# Mutating a nanobody against a bacterial ABM domain-containing protein

The starting design is a 124-residue nanobody modelled against a bacterial ABM domain-containing protein.

Starting design: EVQVVESGGGLVQPGGSLRLSCAASGFPSSFVIALIAWYRQAPGNQHERVAIISLSGLTAYRDSVKGRFTISRDNAKNTGYLQMNSLKSEDTAVYYCATYLRPRGKPGPLYDYWGQGTQVTVSS

Target: MGRPLSFTVRRHPTRCARLEVNVISRQWRGLARPDQAQNYVKHLRTETFPALRTLPGFVSASILSRRLGNGIEFLIVTQWDSLEAIARFAGADLEAAVVPPESAAMMIEYDRRVRHFEVIE

This is the structural model for those sequences.
């Protein structure tokens, strides 16, 4: 619930089933140093994903990887029930990547922008 | 004082069109409107989200309005729009604009501000 600045009366929408609104997939890509790839996965499993699971509207996360050149390419896929849920996590610019300094230090390179997709099925 | 003002509602025949506007004002320049959303409520029903648009232009729609409704925003004017085409009787409702404000830059709380609503009536 936000802080009221100017309204004398606020109406909060009642939560209801929104079966006609699709899940949003948020996808981030990073290329990890090979000697840091296992540390990165551990960081995700022990710190990042547990924190995400506490956020209202977070649905799930997946870690995808492949060897690419001299590194391990990760595609981190998170699923969210709304853009509002993503905004509470990512801030006003939803396409800005949220990359903790610890994770950034493990990367050869990584995307500073993310992509969002509507999940069709 | 934050103000959110809807306009553009009215009476229209089935198959017709309306364009709703949502203007937000009265907040410090240190804040930005992260999201603009349109909700609607028919008598006896709960609010339902119709469409939502982010600052960068990402959108999501209720399935029953996809292809007929288009949400847009003009960030310079702090104004959102809902273009409603091919209107049906089931679209009859009070339409509310919700704006979600937050400080620029660092993560922080997301504050929602609502207008008083504009009536849309679709009848033959």
């Amino acid at each position: 619930m936000g802080r009221p600045l100017s309204f004398t009366v606020r109406r909060h929408p009642t939560r209801c089933a929104r079966l006609e609104v699709n899940v949003i997939s948020r996808q981030w890509r990073g290329l990890a140093r090979p000697d840091q790839a296992q540390n990165y996965v551990k960081h995700l499993r022990t710190e990042t994903f547990p924190a995400l699971r506490t956020l209202p509207g977070f649905v799930s996360a997946s870690i995808l990887s492949r060897r690419l050149g001299n590194g391990i390419e990760f595609l981190i896929v998170t699923q969210w029930d709304s853009l509002e849920a993503i905004a509470r996590f990512a801030g006003a610019d939803l396409e800005a990547a949220v990359v903790p300094p610890e994770s950034a230090a493990m990367m050869i390179e990584y995307d500073r922008r993310v992509r969002h997709f509507e999940v069709i099925e | 004082e934050v103000q959110v003002v809807e306009s553009g509602g009215g009476l229209v025949q089935p198959g017709g069109s309306l364009r709703l506007s949502c203007a937000a004002s009265g907040f410090p320049s240190s804040f930005v409107i992260a999201l603009i959303a349109w909700y609607r409520q028919a008598p006896g029903n709960q609010h339902e989200r119709v469409a939502i648009i982010s600052l960068s232009g990402l959108t999501a729609y209720r399935d029953s309005v996809k292809g007929r409704f288009t949400i847009s925003r003009d960030n310079a004017k702090n104004t959102g729009y809902l273009q409603m085409n091919s209107l049906k009787s089931e679209d009859t409702a009070v339409y509310y604009c919700a704006t979600y404000l937050r400080p620029r830059g660092k993560p922080g709380p997301l504050y929602d501000y609502w207008g008083q609503g504009t009536q849309v009536t679709v009848s033959s």

Residues are numbered sequentially along each chain, not by an antibody scheme. Binder L35, I52 and L58 gather around L83 in a target helix, while binder A34, S54 and R102 meet the loop that follows it. From the framework, R49 forms a salt bridge with target E84, and K66 with target E118.

Every structure and effect on binding described here comes from computation rather than experiment.

## 1. Position 59

Q: What does T to I at position 59, in CDR2, do?

A: Predicted affinity is about the same, so the starting design remains the current lead. Both side chains only graze target L83, leaving the added hydrophobic surface little to cover. The pose shifts, and binder W114 loses its packing against target P13.

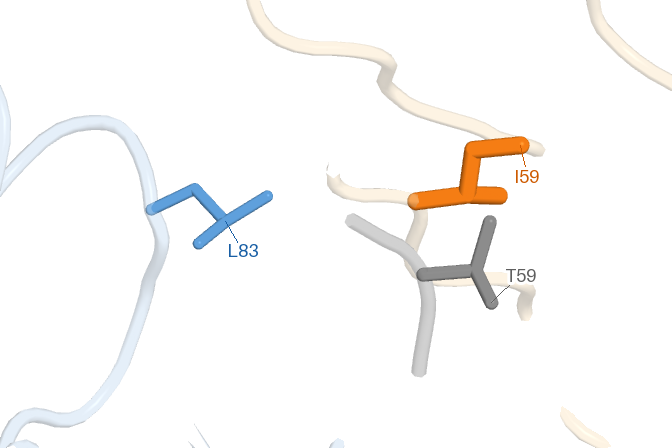
T to I at position 59 near target L83, with the old side chain gray, the new one orange and the target blue. The close-ups each come from a single predicted structure, whose polar contacts are dashed; the description keeps to bonds found in a majority of the models.

## 2. Position 112

Q: How does D to L at position 112, in CDR3, fare?

A: The variant performs much like the current lead in silico and is set aside. Aspartate brushes target R10, and leucine is equally marginal against target P4 and L5. A shifted pose adds a hydrogen bond from binder Y100 to target E84, without net benefit.

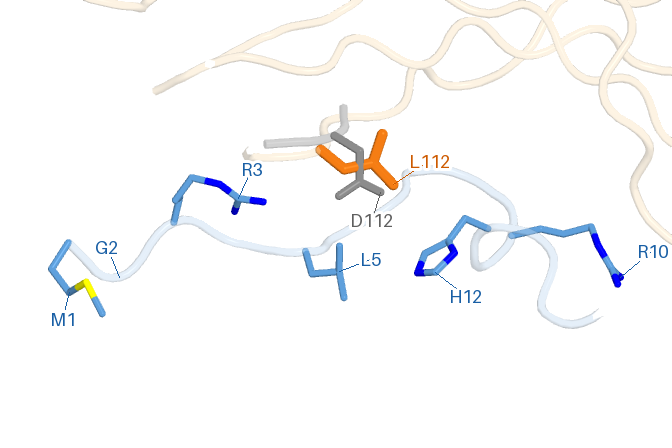
D to L at position 112, with target R3, L5 and R10.

## 3. Position 52

Q: What follows from I to Y at position 52, in CDR2?

A: The variant is a far poorer predicted binder and is dropped. Isoleucine rests against target L83, whereas the tyrosine variant cannot be placed reliably. The larger ring may not fit this hydrophobic cluster.

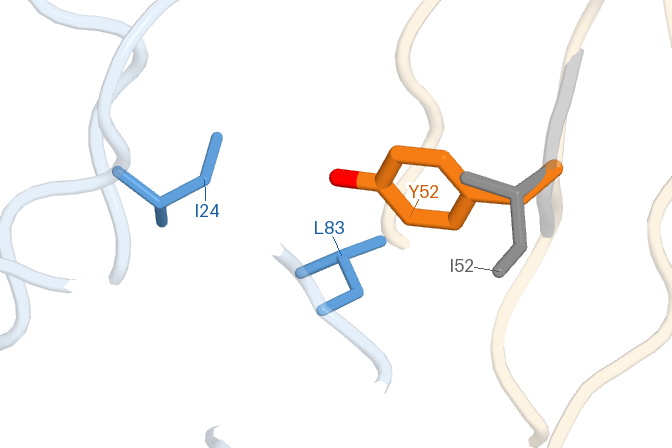
I to Y at position 52, overlaid on the earlier pose, with target I24 and L83.

## 4. Position 58

Q: What happens with L to F at position 58, in CDR2?

A: Predicted affinity is higher, and this variant becomes the current lead. Leucine contacts target L83 and H116; phenylalanine keeps these and also reaches target strand residues I24 and F117. Its broad ring probably covers this largely nonpolar patch more fully. As the pose adjusts, binder V32 meets target A92, and binder H47 meets target H12 and P13.

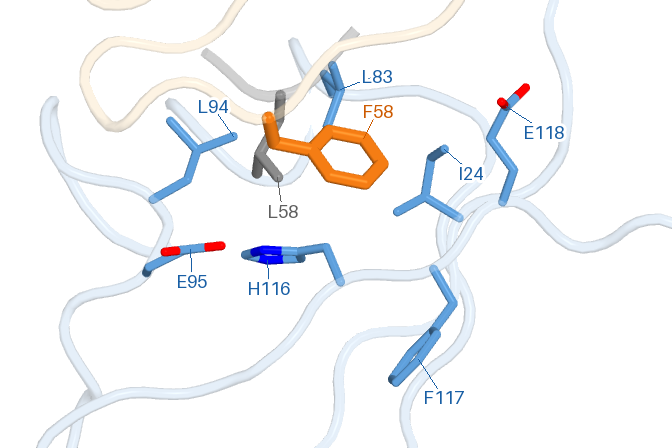
L to F at position 58, with target I24, L83, H116 and F117.

## 5. Position 52

Q: How does I to K at position 52 compare?

A: It underperforms by a wide margin in silico, so I52 stays. No dependable pose emerges for the variant. Lysine would put a charge where isoleucine meets nonpolar target L83; taken with the tyrosine result, this suggests a need for a compact hydrophobic side chain.

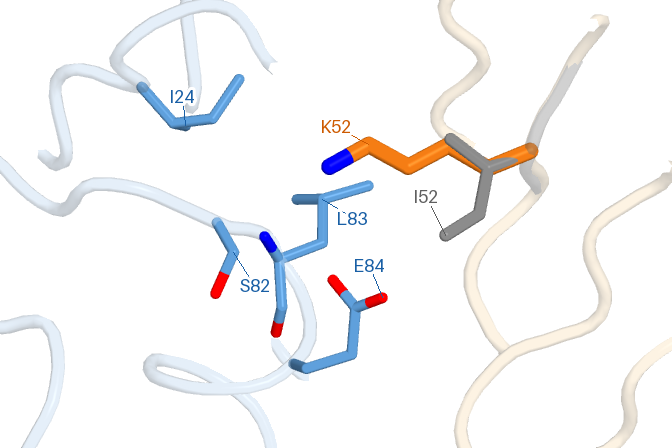
I to K at position 52, overlaid on the earlier pose, with target I24, L83 and E84.

## 6. Position 34

Q: What is the effect of A to Y at position 34, in CDR1?

A: The variant is predicted to bind far more weakly and is discarded. Alanine sits against target A92, while the tyrosine variant's placement is uncertain. There may be too little room beside the target loop for a ring.

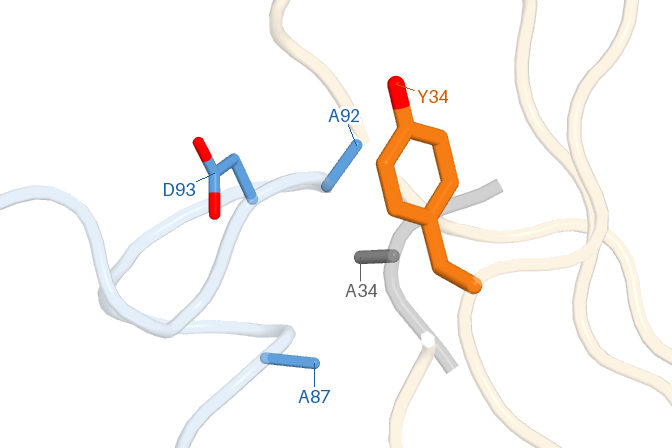
A to Y at position 34, with target A87, A92 and D93.

## 7. Position 60

Q: What does A to L at position 60, in CDR2, do?

A: The result is a far better predicted binder, which takes over as the current lead. Alanine touches only target E118; leucine also extends to target I24 and L83, plausibly filling space beside the hydrophobic cluster. Elsewhere, binder F58 loses contact with target I24. Target E20 loses its salt bridge with binder R62, but also its closeness to the like charge of binder E48.

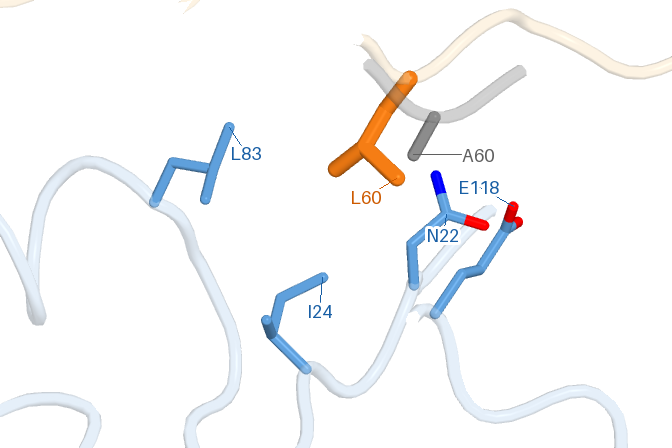
A to L at position 60, with target N22, I24, L83 and E118.

## 8. Position 58

Q: How does F to H at position 58 fare?

A: Predicted affinity is much lower, and F58 is retained. Phenylalanine lies against target L83, H116 and F117, but the histidine variant yields no trustworthy pose. Histidine is more polar than either leucine or phenylalanine, so hydrophobicity seems to matter more than simply having a ring.

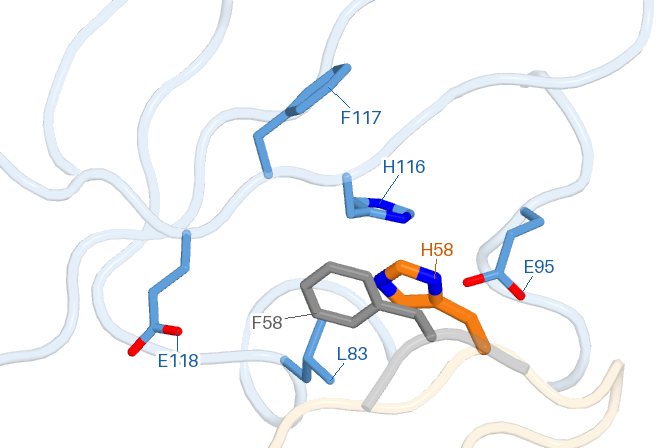
F to H at position 58, with target L83, H116 and F117.

## 9. Position 102

Q: What follows from R to Q at position 102, in CDR3?

A: This variant is predicted to bind more tightly and becomes the current lead. Arginine hydrogen-bonds to the backbone of target A87 and R88 and leans on target G91 and A92. Glutamine bonds to the backbone of target A87 and A92 while still touching G91. Its shorter, neutral amide, able to donate and accept hydrogen bonds, may suit this helix end better.

The pose also moves: binder F58 regains target I24 and binder P107 meets target A90, while binder V32, L35 and L55 lose contact with target A92, L94 and D93, respectively.

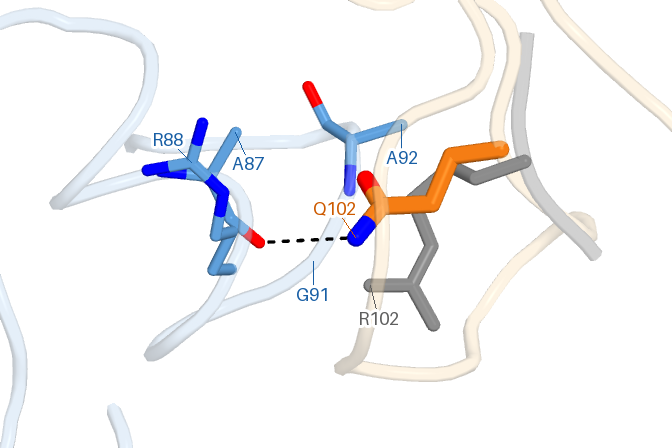
R to Q at position 102, with target A87, R88, G91 and A92.

## 10. Position 56

Q: What happens with S to H at position 56, in CDR2?

A: Predicted affinity hardly moves, and the current lead stands. Serine skims target E95, whereas histidine rests on target D93 and hydrogen-bonds to it. The new bond may only repay the cost of displacing water.

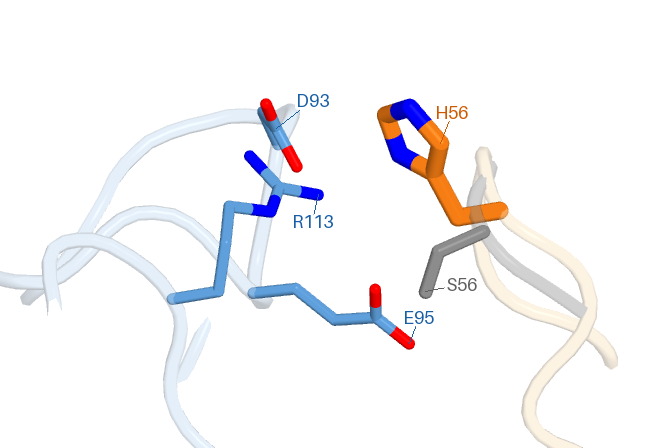
S to H at position 56, with target D93, E95 and R113.

## 11. Position 31

Q: What is the effect of F to Y at position 31, in CDR1?

A: The variant is a comparable predicted binder and is not adopted. Although the pose shifts, neither ring holds a lasting contact with the target, so the added hydroxyl appears to have no partner there.

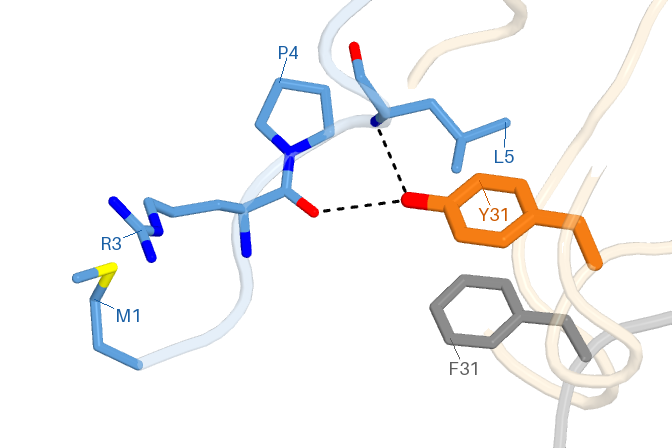
F to Y at position 31, with target M1, R3, P4 and L5.

## 12. Position 60

Q: How does L to Y at position 60 compare?

A: It underperforms the current lead in silico, so L60 stays. Tyrosine keeps the contact with target E118 and picks up target N22, but gives up target I24 and L83. A bulky, polar-tipped ring probably fits this site less well than an aliphatic side chain.

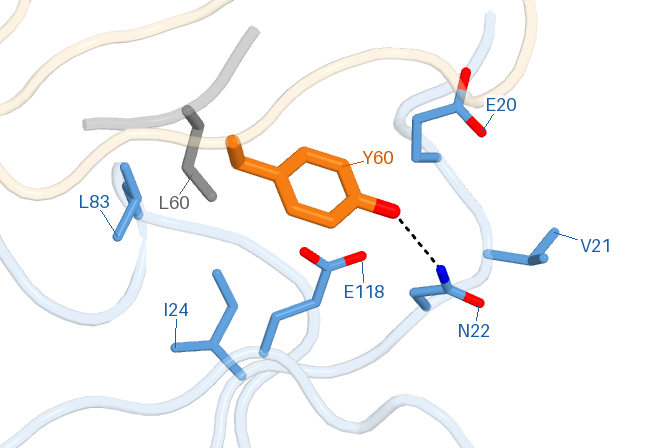
L to Y at position 60, with target N22, I24, L83 and E118.

## 13. Position 60

Q: What does L to V at position 60 do?

A: Predicted affinity is roughly unchanged, and the current lead keeps leucine. In a shifted pose, valine contacts target N22 instead of I24, L83 and E118. The contacts do not explain why this costs so little; a medium-sized, branched hydrophobic side chain may matter more than its exact partners.

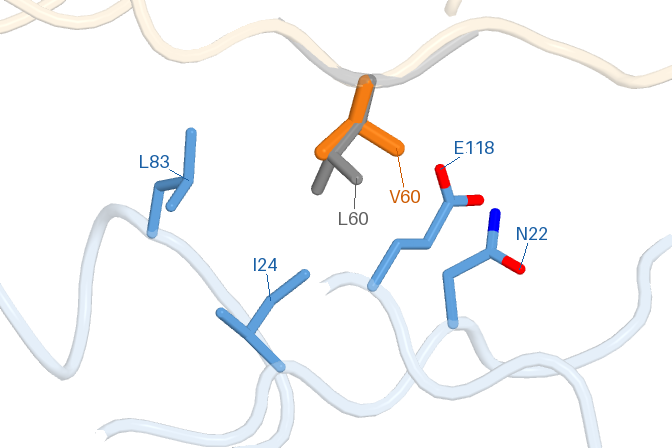
L to V at position 60, with target N22, I24, L83 and E118.

## 14. Position 31

Q: How does F to W at position 31 fare?

A: In silico it is about level with the current lead, which is kept. Phenylalanine has no stable target contact, and even the larger tryptophan only just reaches target M1. This position seems peripheral to the interface.

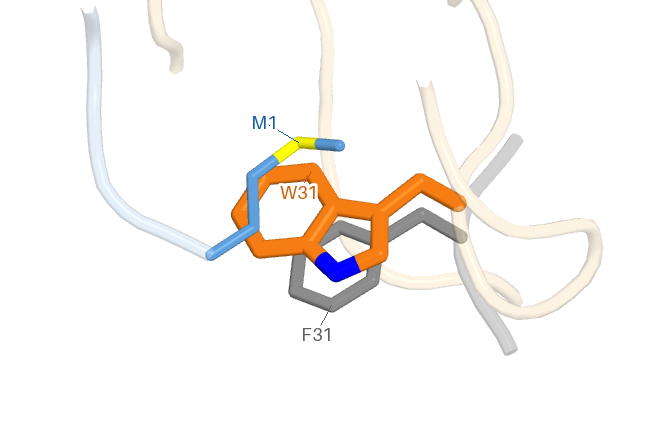
F to W at position 31, with target M1.

## 15. Position 113

Q: What happens with Y to F at position 113, in CDR3?

A: The variant is predicted to bind about as tightly and is not carried forward. Tyrosine lies against target M1; without the hydroxyl, the ring merely brushes target L5. New packing of binder S56 against target E95, and of binder R62 against target E20, may offset that loss.

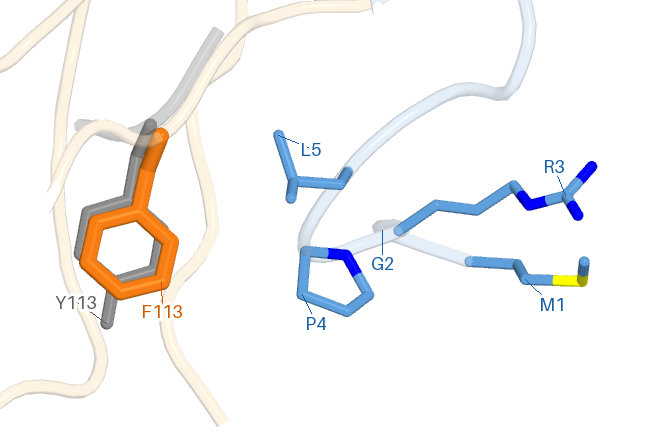
Y to F at position 113, with target residues M1 through L5.

## The resulting design

The best design overall carries L to F at position 58, A to L at position 60 and R to Q at position 102. It is a far better predicted binder than the starting design, and its interface is modelled with confidence.

Final design: EVQVVESGGGLVQPGGSLRLSCAASGFPSSFVIALIAWYRQAPGNQHERVAIISLSGFTLYRDSVKGRFTISRDNAKNTGYLQMNSLKSEDTAVYYCATYLQPRGKPGPLYDYWGQGTQVTVSS

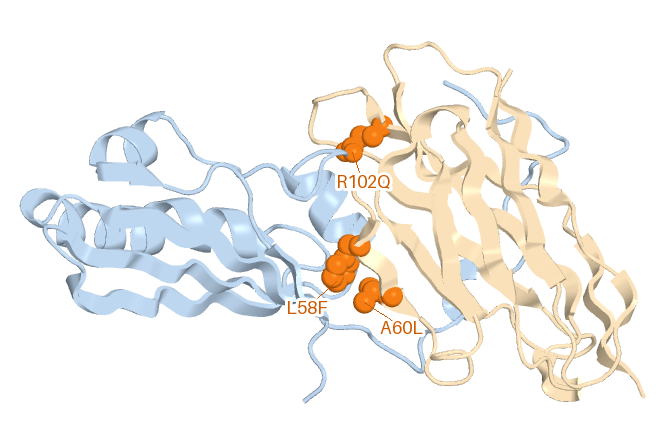
The whole final complex, with the target pale blue, the binder pale orange and the mutated side chains as orange spheres.

## What this target wants from a binder

The predictions favor a hydrophobic cluster over target L83 and the nearby strands, built from binder L35, I52, F58 and L60. Among the residues tried, they prefer isoleucine at position 52, a nonpolar ring at 58, and leucine or valine at 60. Beside target A87 to A92, they favor a small residue at binder position 34 and a neutral amide at 102 that bonds to the target backbone. Salt bridges from binder R49 and K66 to target E84 and E118 appear in both the starting and final models, though no variant tests them.

The mutations tried at binder positions 31, 56, 59, 112 and 113 make little predicted difference. What the predictions advise avoiding is tyrosine's bulk at 34, 52 or 60, lysine's charge at 52, and a polar ring at 58.